Substitutions in a minibinder against a group 1 truncated hemoglobin

The target is a group 1 truncated hemoglobin from unclassified Alphaproteobacteria.

Target sequence: MPNQGQTLFERIGGEFTINAVVDEFYDRVLNDDRINYFFDNISMDMQIRKLKVFLKLAFEEQKTYPSFEMRKAHAPLVERGLNDTHIDILLEHMTQTLKIHKVPLDVIEETINKIEKYRDDVLNR

Starting binder: SEKEKLKKKLKKEVTELLKNGKAKEAYKVLKKVVEKEPDFDDLRLAFIKVGRELGKHEEIAPYFPPF

All structures and binding effects described here were computed, and none should be taken as an experimental result.

The first mutant was F64V. In the binder's C-terminal loop, Phe64 lay against the target's Phe54, Leu57, Pro66 and Glu69. The substitution was predicted to weaken binding severely, and no reliable complex emerged. Valine is hydrophobic too, but probably too short to span the patch that the ring covered.

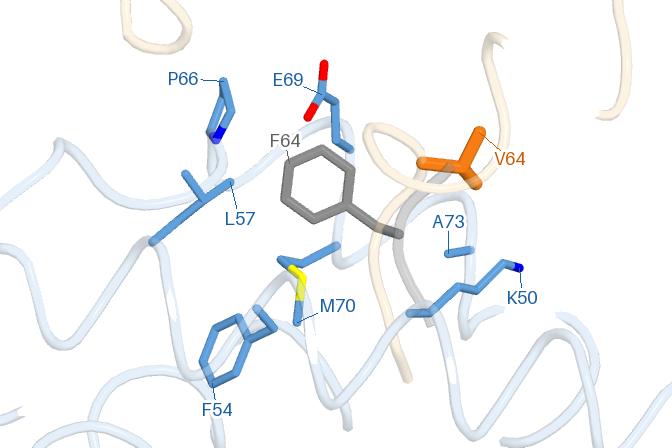
F64V near target Phe54, Leu57, Pro66 and Glu69, with the old side chain gray, the new one orange and target residues blue. Here and below, any dashes link polar atoms that lie close in one sampled model; the text goes by what most predictions agree on, which may be fewer bonds.

Next came R44A/P66I. Binder Arg44, in helix 3, touched target Arg49 and hydrogen-bonded to its backbone, while binder Pro66, in the terminal loop, contacted target Gln47 and Leu77. Predicted affinity increased, making this the current lead. Ala44 only grazed target Val53, but Ile66 reached the target's Phe39, Ile42, Ala73 and Leu77, with backbone hydrogen bonds to Tyr26 and Gln47. Better filling of that greasy pocket may have helped, as may separating two arginines, although binder Asp41 lost its salt bridge to Arg49.

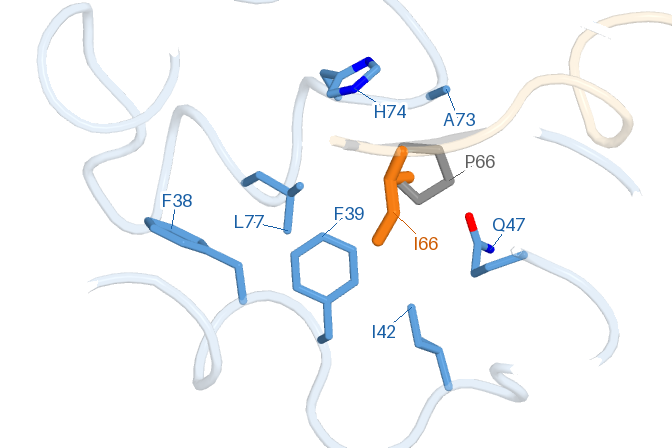
P66I among target Phe39, Ile42, Gln47, Ala73 and Leu77.

P38Q/D41N/A44P/F64V changed binder residues touching the target's Met46 (Pro38), Val53 (Asp41 and Ala44) and Phe54 patch (Phe64). It ranked far worse, with no dependable binding mode. F64V had done as much alone in the starting design, so little could be learned about the other substitutions.

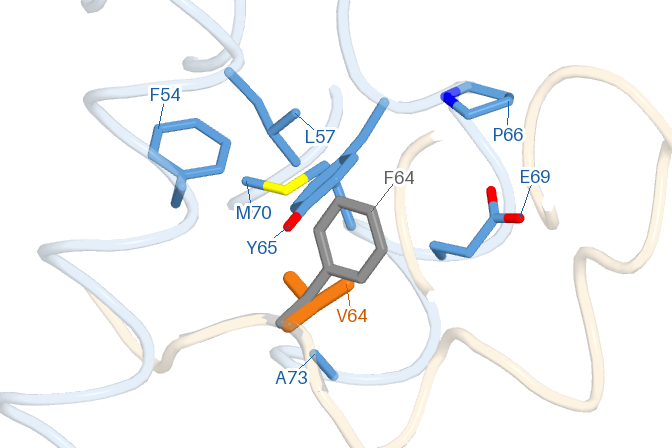
F64V beside target Phe54, Leu57, Pro66 and Met70.

In H57K/F64N/P65W/F67E, the first substitution replaced a helix 4 histidine that contacted target Phe68 and hydrogen-bonded to Glu69. The rest replaced binder Phe64, Pro65 and Phe67, which all touched target Phe54, the latter two also meeting Leu51. Predicted affinity fell sharply, and the binder could not be placed with confidence. Putting an amide and an acid on nonpolar surfaces was a likely cause.

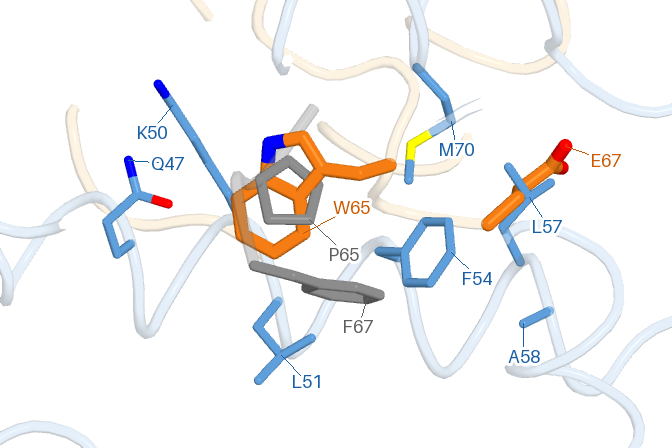
P65W and F67E laid onto the earlier design's pose, near target Lys50, Leu51 and Phe54.

T15S/F67I paired a helix 1 position that had no lasting target contact with the binder's last residue, whose ring met target Leu51, Phe54 and Ile115. This mutant was predicted to improve binding and became the current lead. Ile67 kept the backbone hydrogen bond to target His74 and settled against Phe39, Leu77 and Leu90, while binder Arg52 gained a salt bridge to target Glu69. A compact branched side chain may suit this pocket better than a ring, though Ser15 was not tested separately.

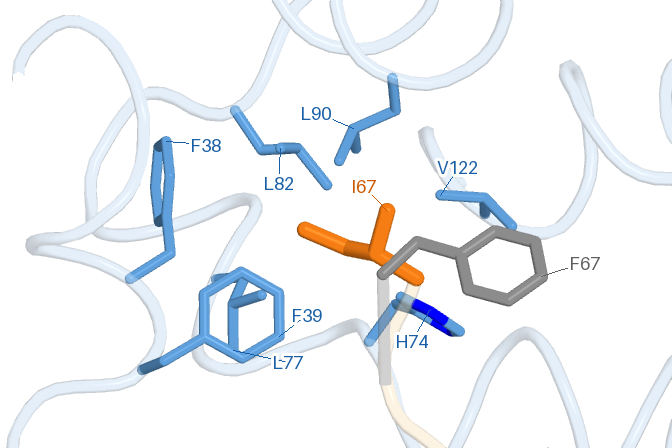
F67I among target Phe39, His74, Leu77 and Leu90.

P62D/F64Y/I66Q/I67F altered the binder's Pro62, whose backbone hydrogen-bonded to target Lys50, along with Phe64 and both new isoleucines, which shared target Phe39 and Leu77. It was predicted to diminish binding greatly. Asp62 gained a salt bridge to target Lys72, and Gln66 a hydrogen bond to the Ala73 backbone. However, Tyr64 lacked the contacts with target Leu57 and Met70, and neither Gln66 nor Phe67 touched Phe39. The new polar bonds apparently could not repay the lost hydrophobic packing.

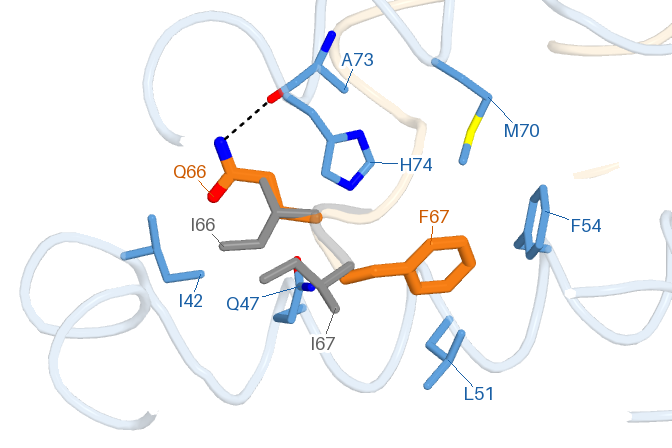
I67F and I66Q near target Gln47, Leu51, Phe54, Ala73 and His74.

D39E/P65Y involved binder Asp39, a loop residue resting on target Arg49, and Pro65, which sat against target Lys50, Leu51 and Phe54. The pair ranked worse than the current lead. Glu39 kept its contact, but the tyrosine moved over to target Ile42, Ala73, His74 and Leu77. Binder Ile66 shifted from target Phe39 toward Leu51, Phe54 and Met70, and binder Phe64 lost Phe54. This rearrangement suggested that proline had helped hold the tail's side chains in their sites.

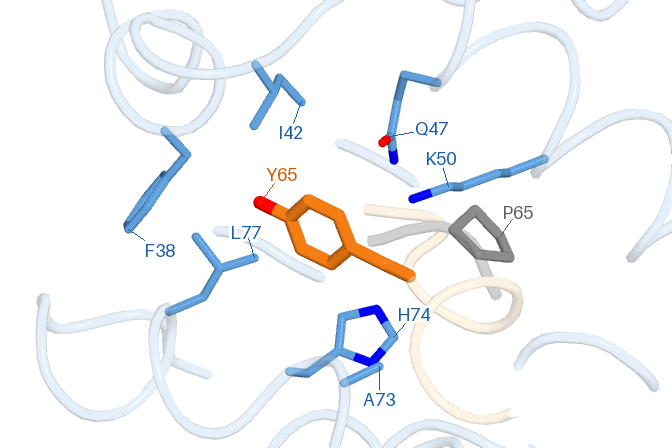
P65Y near target Ile42, Gln47, Ala73, His74 and Leu77.

L45V/F64V/P65Y/I66K shortened binder Leu45, which touched target Val53 and Leu57 from helix 3, and replaced the tail residues covering the target's Phe54 patch and Phe39 pocket. A large drop in predicted affinity followed, without a credible bound structure. The mutant repeated F64V and added a charge at a hydrophobic site, so the effect of Val45 remained unknown.

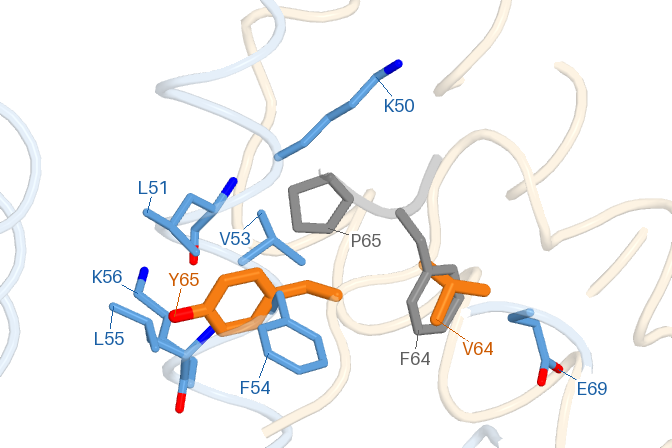
P65Y and F64V laid onto the earlier design's pose, near target Lys50, Leu51, Val53 and Phe54.

K7Y/K49Q/R52W/E58D changed binder Lys7, which had no steady partner, and the binder's Lys49, Arg52 and Glu58, which formed salt bridges with target Glu60, Glu69 and Lys72, respectively. Together they were predicted to impair binding heavily, and the binder's placement became uncertain. Disturbed charge pairs or the bulk of tryptophan could have been responsible.

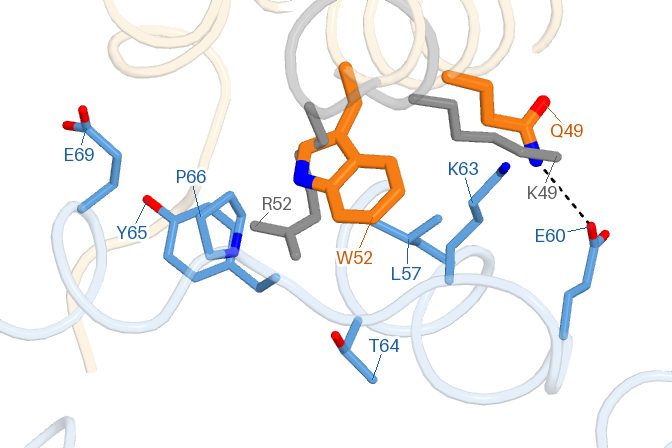
R52W and K49Q near target Leu57, Glu60, Thr64, Pro66 and Glu69.

In D41N/H57I, the binder's aspartate had touched target Val53 and lain near the like-charged Glu15, and its histidine had contacted target Phe68 and Glu69. The mutant ranked much worse and gave no trustworthy complex. Removing a repulsion would seem harmless, which pointed to the loss of the histidine's hydrogen bond to Glu69. Still, an aspartate near the start of a helix can stabilize it, so either substitution could have mattered.

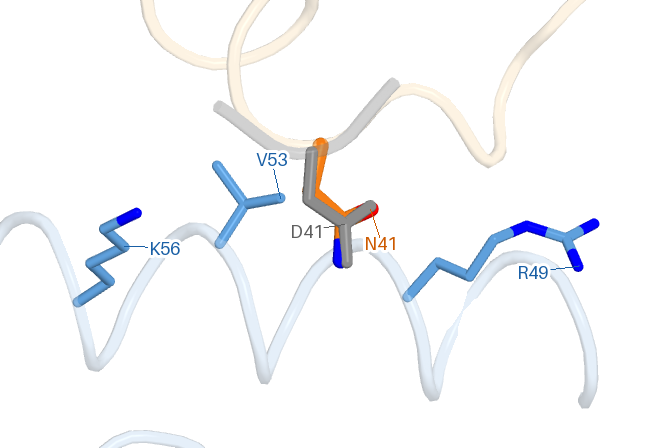
D41N beside target Arg49, Val53 and Lys56.

R52K/H57P/P65W/I67D replaced the binder's Arg52 and His57, both partners of target Glu69, plus Pro65 on target Phe54 and Ile67 in the Phe39 pocket. Predicted affinity decreased steeply, leaving no convincing bound arrangement. Proline could have distorted helix 4, and aspartate would be costly to bury among nonpolar side chains.

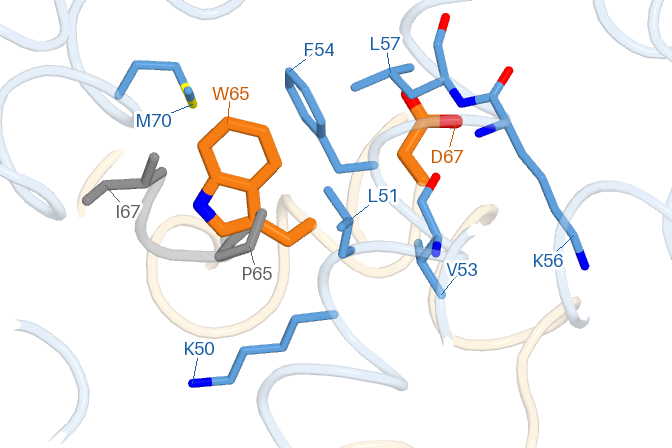
I67D and P65W laid onto the earlier design's pose, near target Lys50, Leu51, Phe54 and Met70.

D39Q/R52M/A61R/F64I changed binder Asp39 on target Arg49, and the binder's Arg52, Ala61 and Phe64, which all met target Glu69. The set was predicted to weaken binding greatly. Gln39 stayed on Arg49, Met52 touched target Tyr65, and Arg61 formed a salt bridge with Glu69. But Ile64 reached only target Tyr65 and Met70, and binder His57 lost both target Phe68 and its hydrogen bond to Glu69. Those losses probably outweighed the new charge pair.

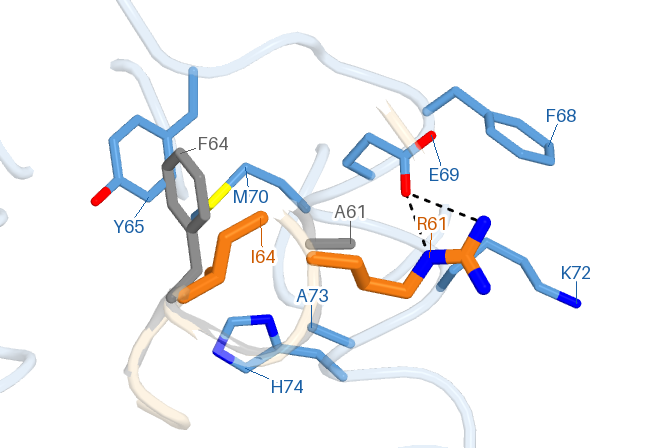
F64I and A61R near target Tyr65, Glu69, Met70 and Lys72.

E58R reversed the charge of a binder helix 4 residue that lay on target Phe68 and formed a salt bridge with Lys72. This single substitution ranked far worse. Arg58 now sat close to the positive Lys72, and binder Arg52 lost its bonds to target Thr64, Tyr65 and Glu69. Turning attraction into repulsion was the likely cause.

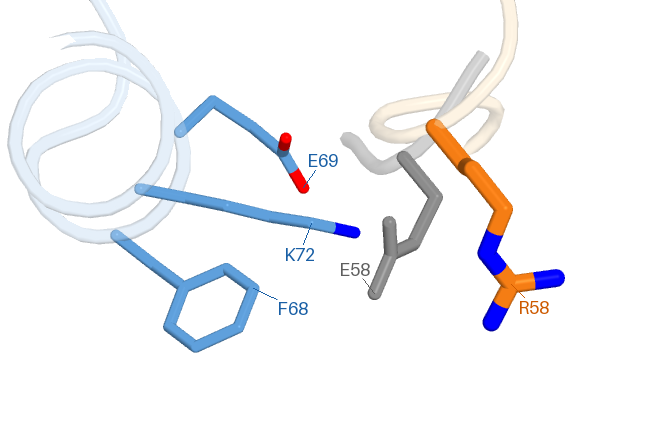
E58R beside target Phe68, Glu69 and Lys72.

R52L was also made alone. The binder's arginine, in helix 3, had hydrogen-bonded to target Thr64 and the Tyr65 backbone, touched Pro66 and paired with Glu69. Leucine was predicted to boost binding, and the mutant became the current lead. It simply nestled against target Thr64 and Pro66. The arginine's polar bonds may have been worth little once the cost of shedding water was paid. Lysine, methionine and tryptophan had appeared here only alongside other substitutions, so their merits stayed unclear.

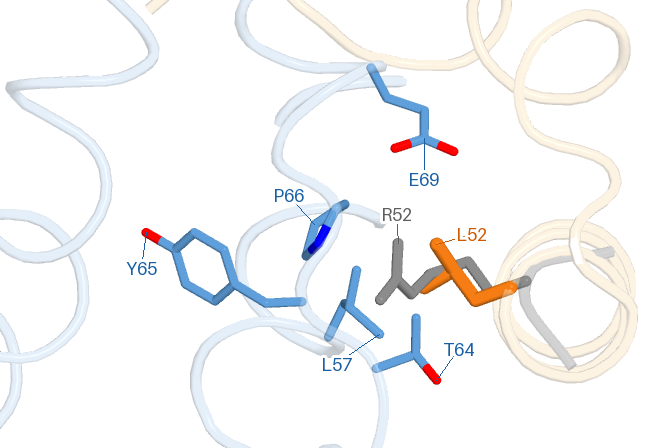
R52L near target Leu57, Thr64, Pro66 and Glu69.

K3E/K7E/K36E/I48L replaced binder lysines in helices 1 and 2 that had no stable target contact, plus Ile48 in helix 3, which just brushed target Val53 and Leu57. Predicted affinity increased, and this was carried forward as the current lead. Leu48 made the same light contacts, and binder Asp39 gained a salt bridge to target Arg49. The contacts explained little of the gain, which might have come from altered charge or helix stability.

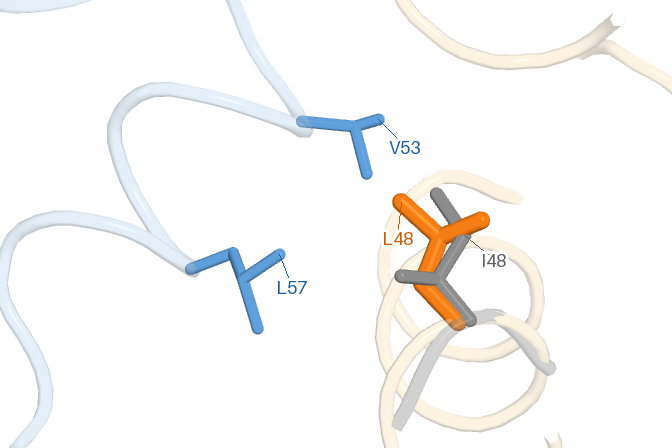
I48L beside target Val53 and Leu57.

P62Q/Y63E changed neighbors in the binder's helix 4. Pro62 hydrogen-bonded through its backbone to target Lys50, which Tyr63 only skimmed. The mutant ranked about the same, and the current lead was kept. Both contacts survived, with some shifts at binder Ile66 and Ile67. A bond made by the backbone can tolerate a new side chain, which probably explained the indifference.

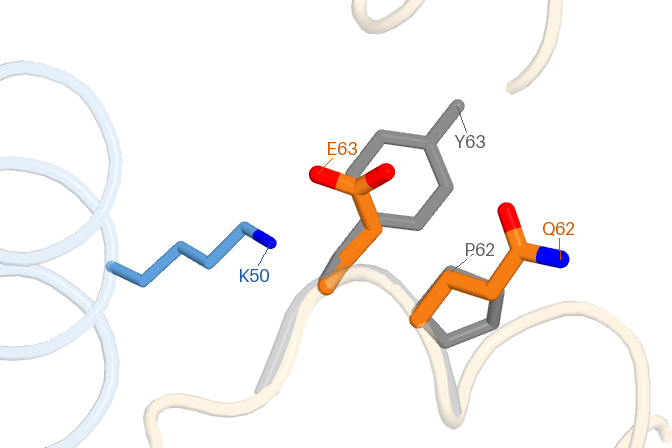
P62Q and Y63E beside target Lys50.

L48K/I66Y replaced binder Leu48, at the edge of target Val53 and Leu57, and Ile66, which lay against target Phe39 and Leu77. It was predicted to impair binding badly, and no reliable complex was obtained. Tyrosine may have overfilled the pocket, or lysine may have been unwelcome beside nonpolar residues.

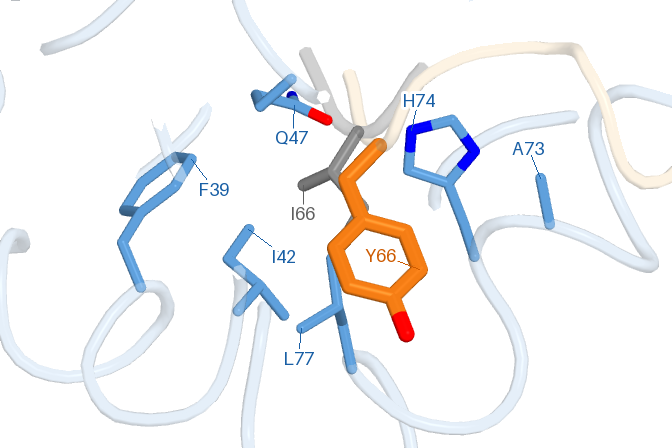
I66Y among target Phe39, Ile42, Gln47 and Leu77.

F64N/I67K replaced binder Phe64, on the target's Phe54 patch, and Ile67, which by then touched target Phe54, Met70 and Val122. The mutant ranked far worse, with no well-defined binding mode. Both substitutions put polar groups into hydrophobic sites, and either might have been enough.

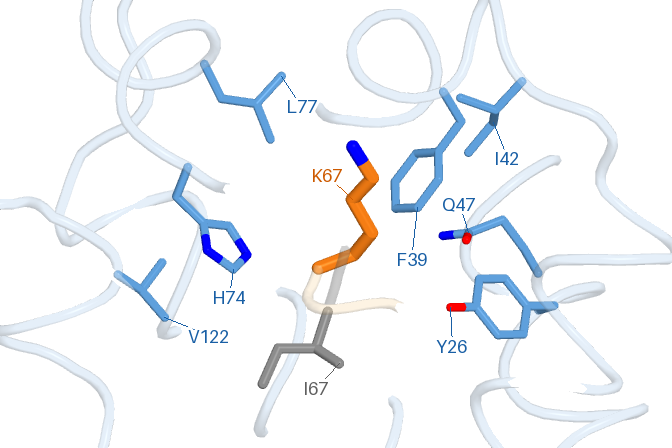
I67K near target Tyr26, Phe39, His74 and Val122.

The best design overall was the K3E/K7E/K36E/I48L mutant, which also carried R44A/P66I, T15S/F67I and R52L. It ranked far better than the start, and its interface was predicted with confidence.

Final binder: SEEEKLEKKLKKEVSELLKNGKAKEAYKVLKKVVEEEPDFDDLALAFLKVGLELGKHEEIAPYFPII

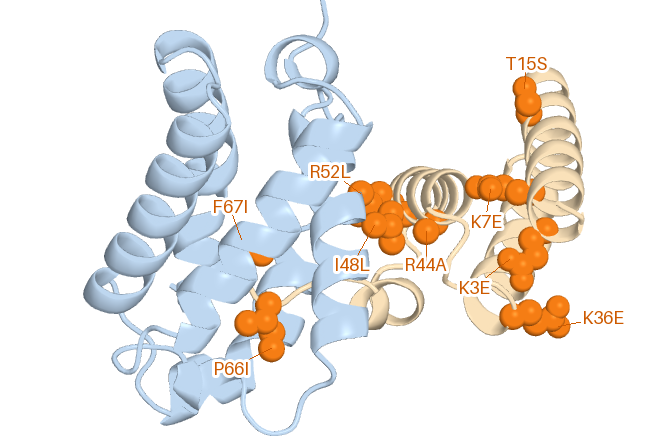
The whole final complex, with the target pale blue, the binder pale orange and side chains that differ from the start as orange spheres.

Against this target, the predictions favor a hydrophobic binder tail. Phe64 covered the target's Phe54, Leu57, Pro66 and Met70, and every mutant that replaced it ranked far worse, although only valine was tested alone. Pro65 suited the target's Leu51 and Phe54. Isoleucine was favored at binder positions 66 and 67, with the side chains against target Phe39, Leu77, Phe54, Met70 and Val122, and the backbone bonded to Tyr26, Gln47 and His74.

Along helix 3, the predictions favor small or aliphatic residues, with binder Ala44 and Leu45 on target Val53 and Leu52 on target Leu57 and Pro66. Around that core, the clearest charge preference was for binder Glu58 opposite target Lys72. With less direct evidence, they also favor keeping binder His57 at target Glu69, Lys49 at Glu60 and Asp39 at Arg49. Binder positions 62 and 63 appeared tolerant. The changes to avoid are shrinking Phe64, putting charged or bulky aromatic side chains at positions 65 to 67, placing a positive charge at 58, and giving up hydrophobic packing for extra polar bonds.